# Mutations of a minibinder against an Acinetobacter DUF4065 protein

The target was a DUF4065 domain-containing protein from Acinetobacter.

Target sequence: MAYSALQVANRIIEKGREKGLYFTQMQLLKLVYIAHGWYLAVSDAPLINNQVEAWKYGPVISDLYQVVKVFGSEQIKGDLINNPVAFSDDAETVMDFVIRNYGSFSAFKLSEITHAPNTPWSETFNQDGGWAEVITNGAIQKHYRELYKQYFN

Starting binder sequence: QSIKTIILEMILEALEKILEVAMIRLAYLEYLLITGDATESEKAVRKKFEATEKIYYQFLKIYEKEDAKQ

Predicted complex (target, then binder):
């Protein structure tokens, strides 16, 4: 079952807070994207039901951006939603893995990771066609499956 | 960890914060472009981001060489 990007973002905030980590809007956008990628690789299903777009400086989940842009450069201290949902054990495990491995990176480093050459972003971004091309789940899954082989081989 | 390495880490952290602020501004300007409210200020912010990014990687190279000596 897929979740909203906002639900996933809120859960990542909760898990980060338990570890003394607080995220900016840009960190959060990238962490949700990365969690979606790993979930596609290990669960063969989307974590989020929102589209991922290829913006000039990396992938952006525009529906989530609409909510979190208000925070400017500040770390997000509170919850994003009033009624959090229950996540599957697989979704919880993937979010824990993402926070452990990526949660201490700056927004700059997370952006560099997600819009590097040979990423789903680089295969999708079209300088002539506009900023908002959709990065498909297939492209994201392929990339994170390749990373899975590197991490666990 | 040497004093030189500590100073380089502080410089890199400061540059990453500057780059993040620029990224947040660029994301908002990109949002305005997509929604049809685009402005001319994107060029100036982008130039500052790219210049700061170049400086960041110059210091990162120095840091990696100094760190390797330890």
């Amino acid at each position: 079952m897929a979740y909203s990007a906002l639900q996933v973002a809120n859960r990542i905030i909760e898990k980060g807070r338990e570890k003394g980590l607080y995220f900016t809007q840009m960190q959060l956008l990238k962490l949700v994207y990365i969690a979606h990628g790993w979930y596609l690789a290990v669960s063969d299903a989307p974590l989020i039901n929102n589209q991922v777009e290829a913006w000039k400086y990396g992938p952006v989940i525009s529906d989530l951006y609409q909510v979190v842009k208000v925070f400017g450069s500040e770390q997000i201290k509170g919850d994003l939603i009033n009624n959090p949902v229950a996540f599957s054990d697989d979704a919880e495990t993937v979010m824990d893995f993402v926070i452990r491995n990526y949660g201490s990176f700056s927004a700059f480093k997370l952006s560099e990771i997600t819009h590097a050459p040979n990423t789903p972003w680089s295969e999708t971004f079209n300088q002539d066609g506009g900023w908002a091309e959709v990065i498909t789940n297939g492209a994201i899954q392929k990339h994170y499956r390749e990373l899975y082989k590197q991490y666990f081989n | 960890q040497s004093i030189k390495t500590i100073i380089l880490e502080m410089i890199l952290e400061a540059l990453e914060k500057i780059l993040e602020v620029a990224m947040i501004r660029l994301a908002y300007l990109e949002y305005l472009l997509i929604t049809g409210d685009a402005t001319e200020s994107e060029k100036a912010v982008r130039k500052k981001f790219e210049a700061t990014e170049k400086i960041y990687y110059q210091f990162l190279k120095i840091y990696e060489k100094e760190d390797a000596k330890q």

All structures and binding effects described here were predicted by computation, and none was measured.

## Isoleucine 24 to valine and leucine 60 to lysine

This mutant ranked far better than the starting binder and became the working design. On the binder's first helix, Ile24 had touched target Gln25, Met26, Gly72 and Ser73, whereas Val24 kept only Gly72. Binder Ala27 now reached target Met26, binder Ile34 met target Ala132, and binder Glu30 formed a hydrogen bond to target Trp131. The smaller side chain may have let the helix settle more snugly. Lys60, on the second helix, made no lasting contact, but the effects of the two mutations were not separated.

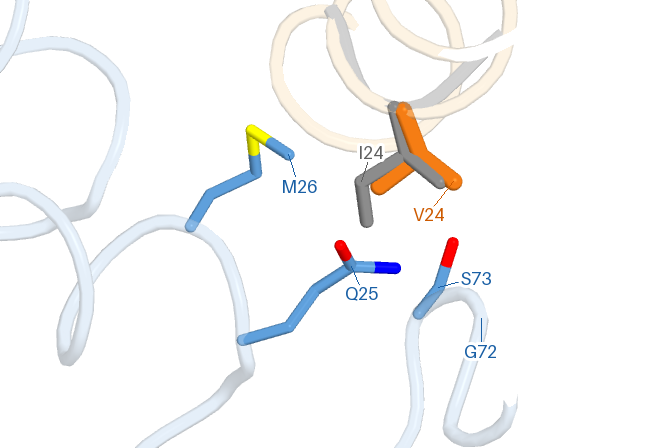
Isoleucine 24 to valine, with the old side chain in gray, the new one in orange, and target Gln25, Met26, Gly72 and Ser73 in blue. Each close-up shows one of several predicted models, with close polar atoms joined by dashes; the discussion ignores those that don't recur across predictions.

## Isoleucine 34 to valine and tyrosine 57 to phenylalanine

Predicted binding was reduced, and the pair was dropped. Late in the first helix, Ile34 had rested against target Trp55, Trp131 and Ala132, all of which the shorter valine lost. On the second helix, Phe57 still met target Phe108 but lacked the hydroxyl that had bonded to target Glu112. Binder Glu30 also lost its hydrogen bond to target Trp131. Either mutation could have been responsible.

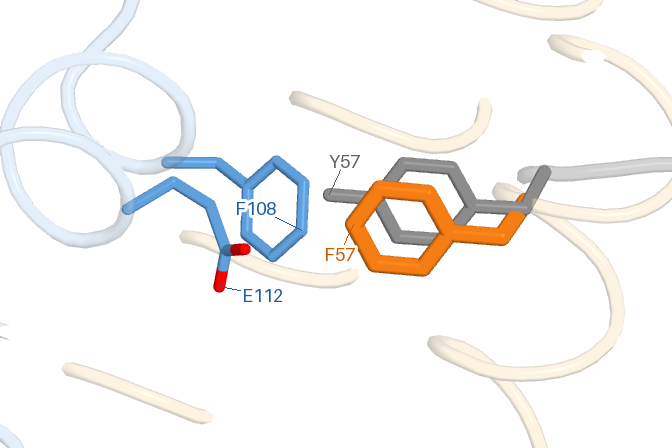
Binder tyrosine 57 to phenylalanine, beside target Phe108 and Glu112.

## Tyrosine 28 to glutamate

The mutant was expected to be a much weaker binder and was not kept. This first-helix position retained its backbone hydrogen bond to target Tyr65 but no longer lay against target Lys69, and no salt bridge took the ring's place. Binder Tyr31 also lost target Lys69, and binder Ala27 lost target Met26. The ring probably supported the surrounding packing in a way that a carboxylate could not.

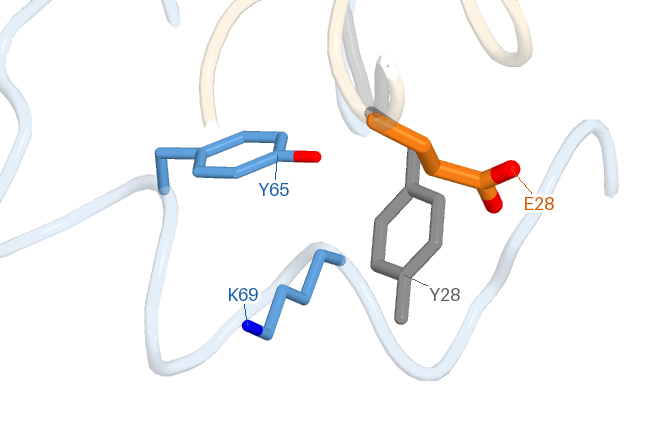
Tyrosine 28 to glutamate, with target Tyr65 and Lys69.

## Leucine 32 to phenylalanine

The modelled interface deteriorated sharply, so leucine stayed. Neither side chain at this first-helix position touched the target consistently, yet the adjacent binder Tyr31 lost contact with target Lys69. The bulkier ring may have disturbed its neighbour, although the contacts explained little of so large an effect.

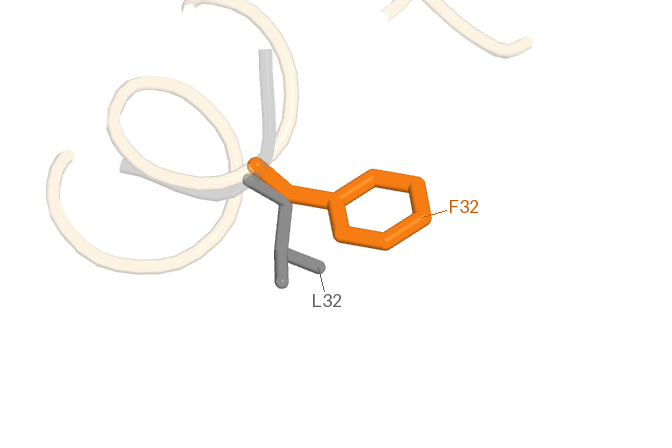
Leucine 32 to phenylalanine, with no target residue near enough to draw.

## Methionine 23 to phenylalanine

This first-helix mutant ranked far worse and was discarded. Met23 had nestled among target Met26, Ala107, Phe108 and Ser111. Phenylalanine kept most of these partners but exchanged target Phe108 for target Tyr57. Both side chains are hydrophobic, which suggested that the site suited a flexible chain better than a rigid ring.

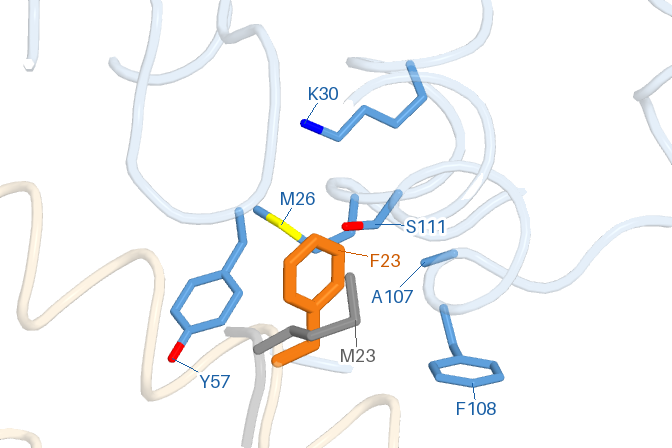
Methionine 23 to phenylalanine, among target Met26, Lys30, Tyr57, Ala107, Phe108 and Ser111.

## Glutamate 53 to leucine

Leucine here reduced predicted binding, and the working design stood. It touched target Phe108 from the second helix, as glutamate had. The differences lay on the first helix, where Glu20 left target Thr24 to bond with target Ser106 and the backbone of Ala107 and Phe108, while binder Glu16 lost its packing against Ser106. That rearrangement may have outweighed any benefit from a hydrophobic group beside the ring.

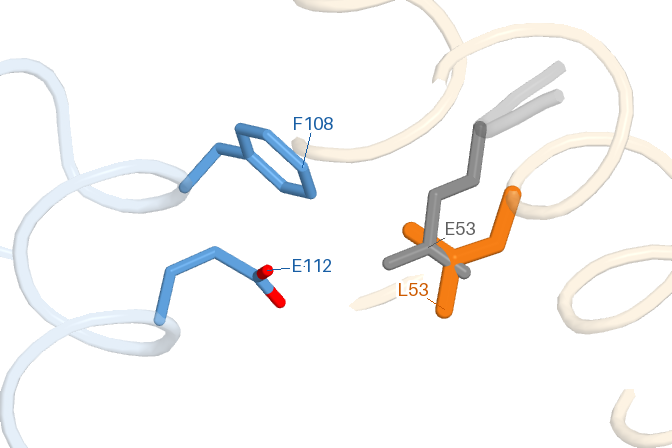
Binder glutamate 53 to leucine, near target Phe108 and Glu112.

## Glutamate 16 to isoleucine and tyrosine 56 to threonine

A much weaker binder was predicted, and neither mutation was retained. Glu16, on the first helix, had made a hydrogen bond to target Ser106 and a salt bridge to target Lys109. Isoleucine could form neither and only grazed the surface. On the second helix, Thr56 lost the contact that tyrosine had made with target Phe108. Both the polar and the aromatic losses plausibly mattered.

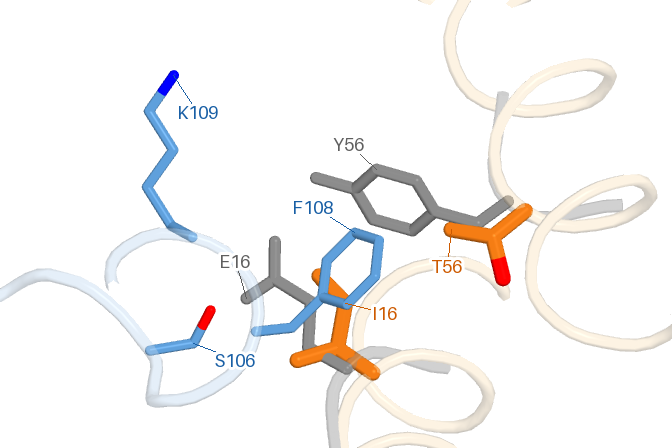
Glutamate 16 to isoleucine and tyrosine 56 to threonine, with target Ser106, Phe108 and Lys109.

## Leucine 26 to tyrosine and isoleucine 34 to phenylalanine

These first-helix mutations ranked worse together and were set aside. Tyr26 kept leucine's contact with target Tyr57 and added target Lys56, while Phe34 kept all of isoleucine's partners. Target Trp55, however, now met binder Ala27 and lost binder Tyr31. The added bulk may have shifted the packing around this tryptophan unfavorably.

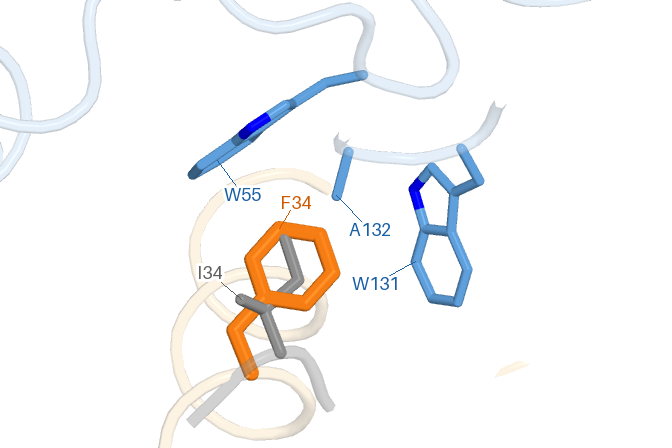
Isoleucine 34 to phenylalanine, with target Trp55, Trp131 and Ala132.

## Glutamate 30 to methionine and arginine 46 to isoleucine

Predicted binding was greatly reduced, and the mutant was rejected. On the first helix, Glu30 had hydrogen-bonded to target Trp131 and the backbone of target Lys56, a role for which methionine is poorly suited. Arg46, on the second helix, had sat near the like charge of that lysine. The mutant could not be placed reliably on the target, so blaming the loss of glutamate remained conjecture.

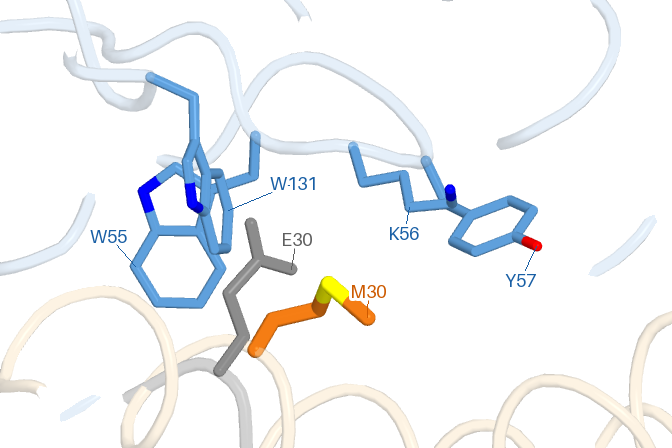
Glutamate 30 to methionine, with target Trp55, Lys56, Tyr57 and Trp131.

## Leucine 19 to phenylalanine and leucine 32 to tyrosine

The pair ranked far worse and was not carried forward. On the first helix, Leu19 had leaned on target Phe108, while Leu32 had no regular target partner. The mutant's binding geometry was too uncertain to interpret, although the result echoed the earlier cost of a ring at position 32.

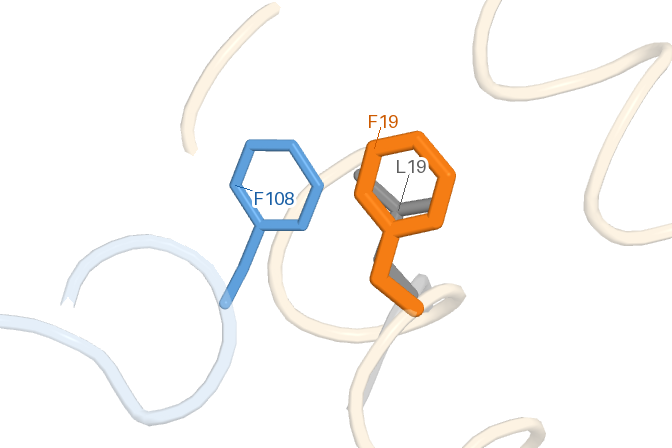
Leucine 19 to phenylalanine, beside target Phe108.

## Valine 24 to threonine and tyrosine 57 to lysine

This mutant was expected to be a weaker binder, leaving the working design in place. Threonine, similar to valine in shape, still touched target Gly72. Binder Lys57 lost tyrosine's contacts with target Phe108 and Glu112, despite a charge complementary to the latter. Binder Met23 also parted from target Met26, and binder Ile34 from target Trp131. Losing the ring was a plausible cause, but threonine's polarity could have contributed.

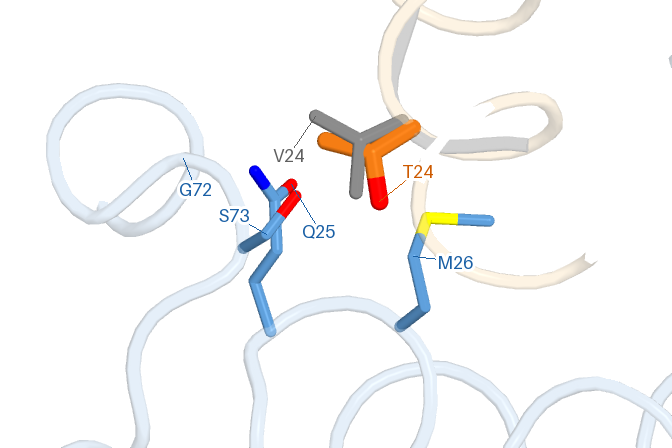
Valine 24 to threonine, with target Gln25, Met26, Gly72 and Ser73.

## Tyrosine 31 to phenylalanine and arginine 46 to alanine

The modelled interface deteriorated greatly, and both mutations were dropped. On the first helix, Phe31 stayed against target Trp55, Tyr65 and Gln66 but lost Lys69. Ala46 removed a positive charge near target Lys56 and only brushed target Tyr57. Target Trp131 lost its bond to binder Glu30 and its contact with binder Ile34. Any relief of repulsion was apparently too small to compensate.

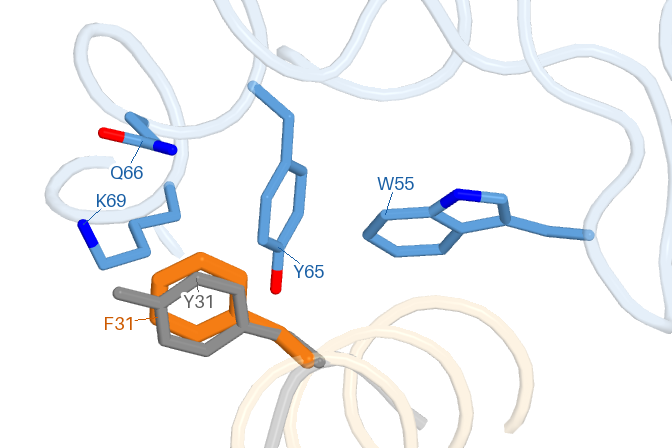
Tyrosine 31 to phenylalanine, among target Trp55, Tyr65, Gln66 and Lys69.

## Alanine 44 to glutamate

Predicted binding was improved, and this mutant became the working design. Neither residue at this second-helix position made lasting contact with the target. Binder Tyr31 gained a hydrogen bond to target Gln66, so the benefit may have been indirect, by a route the contacts did not reveal.

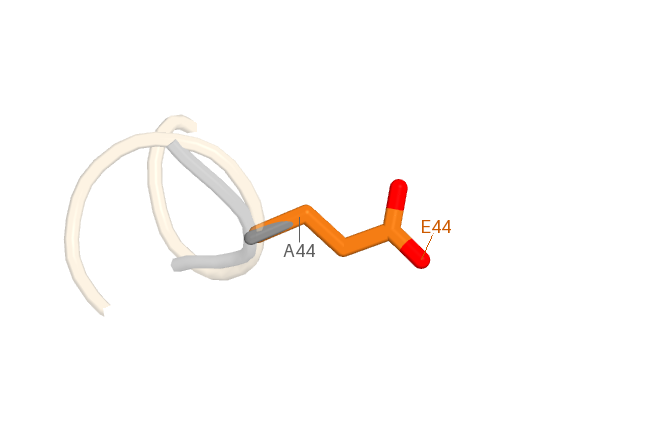
Alanine 44 to glutamate, with no target residue close enough to show.

## Tyrosine 28 to glutamate and leucine 32 to phenylalanine

The combination ranked far worse than the new working design and was discarded. Glu28 again kept the backbone bond to target Tyr65 and lost target Lys69, while Phe32 found no stable partner. Binder Tyr31 lost both its contact with that lysine and its bond to target Gln66. Each mutation had been costly alone, and neither rescued the other.

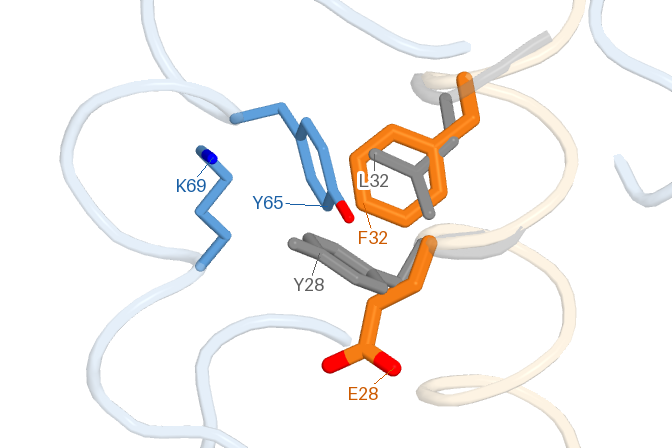
Tyrosine 28 to glutamate and leucine 32 to phenylalanine, with target Tyr65 and Lys69.

## Alanine 38 to serine and threonine 52 to valine

The mutant was expected to be a stronger binder and became the working design. Neither position 38, in the loop, nor position 52, on the second helix, engaged the target steadily before or after. However, binder Phe49 and Glu53 left target Phe108 and met target Lys56, the glutamate through a salt bridge, while binder Arg46 no longer sat near that lysine. Trading repulsion for attraction may explain the gain, though neither mutation could be credited alone.

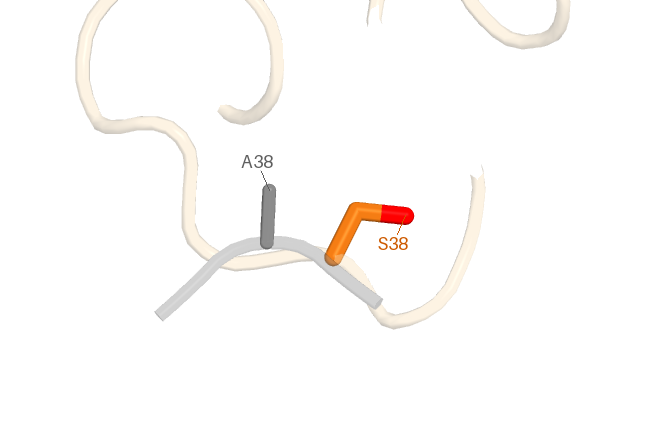
Alanine 38 to serine, with the old binder laid onto the new pose and no target residue near enough to draw.

## Methionine 23 to phenylalanine and tyrosine 31 to isoleucine

Predicted binding was sharply reduced, and the pair was rejected. Met23 had occupied the site between target Met26 and Phe108, and Tyr31 had lain against target Trp55, Tyr65, Gln66 and Lys69. No dependable model of the new contacts emerged. Phe23 had already been very costly alone, so the share due to Ile31 was unknown.

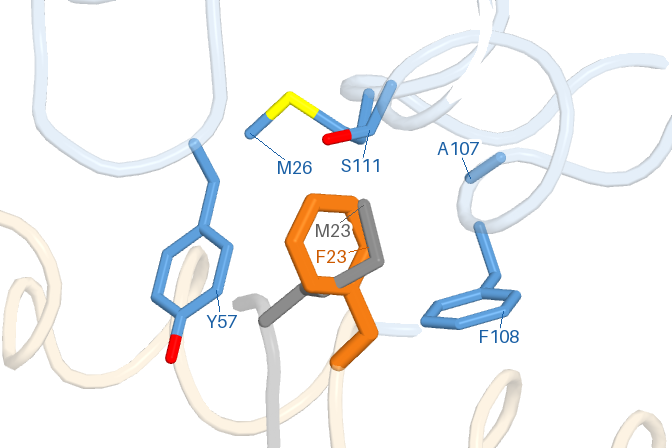
Methionine 23 to phenylalanine, with target Met26, Tyr57, Ala107, Phe108 and Ser111.

## Lysine 60 to leucine

This return to the starting residue ranked worse, so lysine was kept. Although it had made no lasting contact when introduced, Lys60 by now lay against target Phe108 and formed a salt bridge with target Glu112. Leucine did neither. Lysine probably suited the site because its hydrocarbon stem could cover the ring while its charged tip reached the carboxylate.

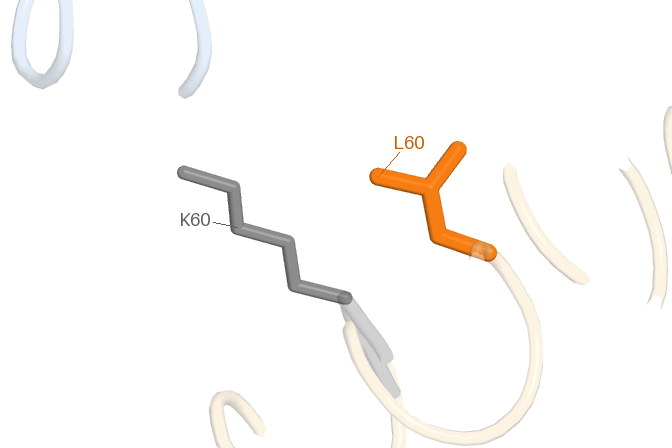
Lysine 60 to leucine, with the old binder superimposed on the new pose and no target residue close enough to show.

## Isoleucine 34 to lysine and lysine 60 to tyrosine

The modelled interface deteriorated severely, and the mutant was not adopted. Lys34 formed a salt bridge with target Glu53 and still touched target Trp131, but lost target Trp55 and Ala132. Tyr60 kept neither of lysine's contacts, and the binder's own Glu53 lost its bridge to target Lys56. The new ion pair, even with a restored bond from binder Glu30 to target Trp131, apparently could not offset these losses.

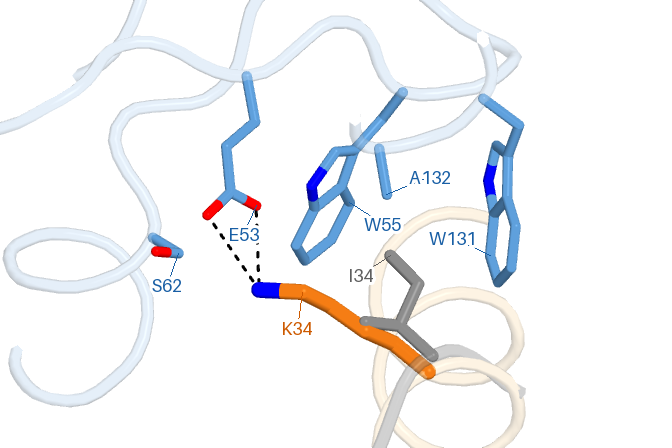
Isoleucine 34 to lysine, with target Glu53, Trp55, Ser62, Trp131 and Ala132.

## The final design and what the target favored

The best design combined isoleucine 24 to valine, alanine 38 to serine, alanine 44 to glutamate, threonine 52 to valine and leucine 60 to lysine. It ranked far better than the start, and its interface was predicted with confidence.

Final binder sequence: QSIKTIILEMILEALEKILEVAMVRLAYLEYLLITGDSTESEKEVRKKFEAVEKIYYQFKKIYEKEDAKQ

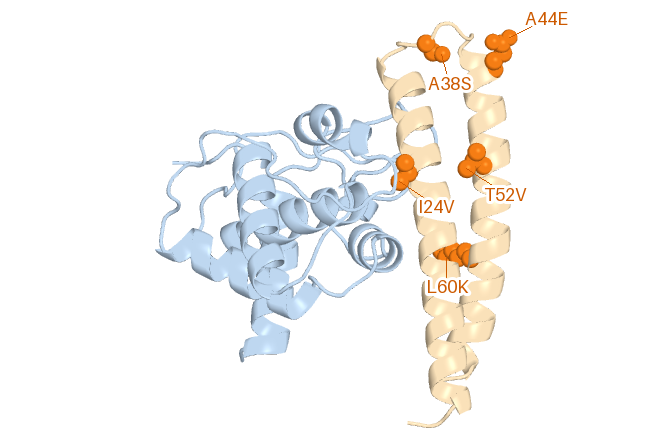
The final complex, with the target in pale blue, the binder in pale orange and the side chains that differ from the start as orange spheres.

The predictions favored a closely fitted first helix on the binder: flexible Met23 between target Met26 and Phe108, small Val24 against target Gly72, Tyr28 and Tyr31 around target Tyr65 and Lys69, and Ile34 against target Trp55 and Trp131. Binder Glu16, Glu20 and Glu30 supplied hydrogen bonds to target Ser106, Thr24 and the Lys56 backbone, respectively. On the second helix, the favored design kept tyrosines at 56 and 57 and paired opposite charges, Glu53 with target Lys56 and Lys60 with target Glu112.

The predictions disfavored phenylalanine at binder positions 23 and 32, glutamate at 28, and leucine at 53 and 60. Replacements at 16, 19, 26, 30, 31, 34, 46, 56 and 57 also fared poorly, though they were tested only in pairs. Glu44, and Ser38 together with Val52, were favored without steady target contact, so positions outside the interface also deserved attention.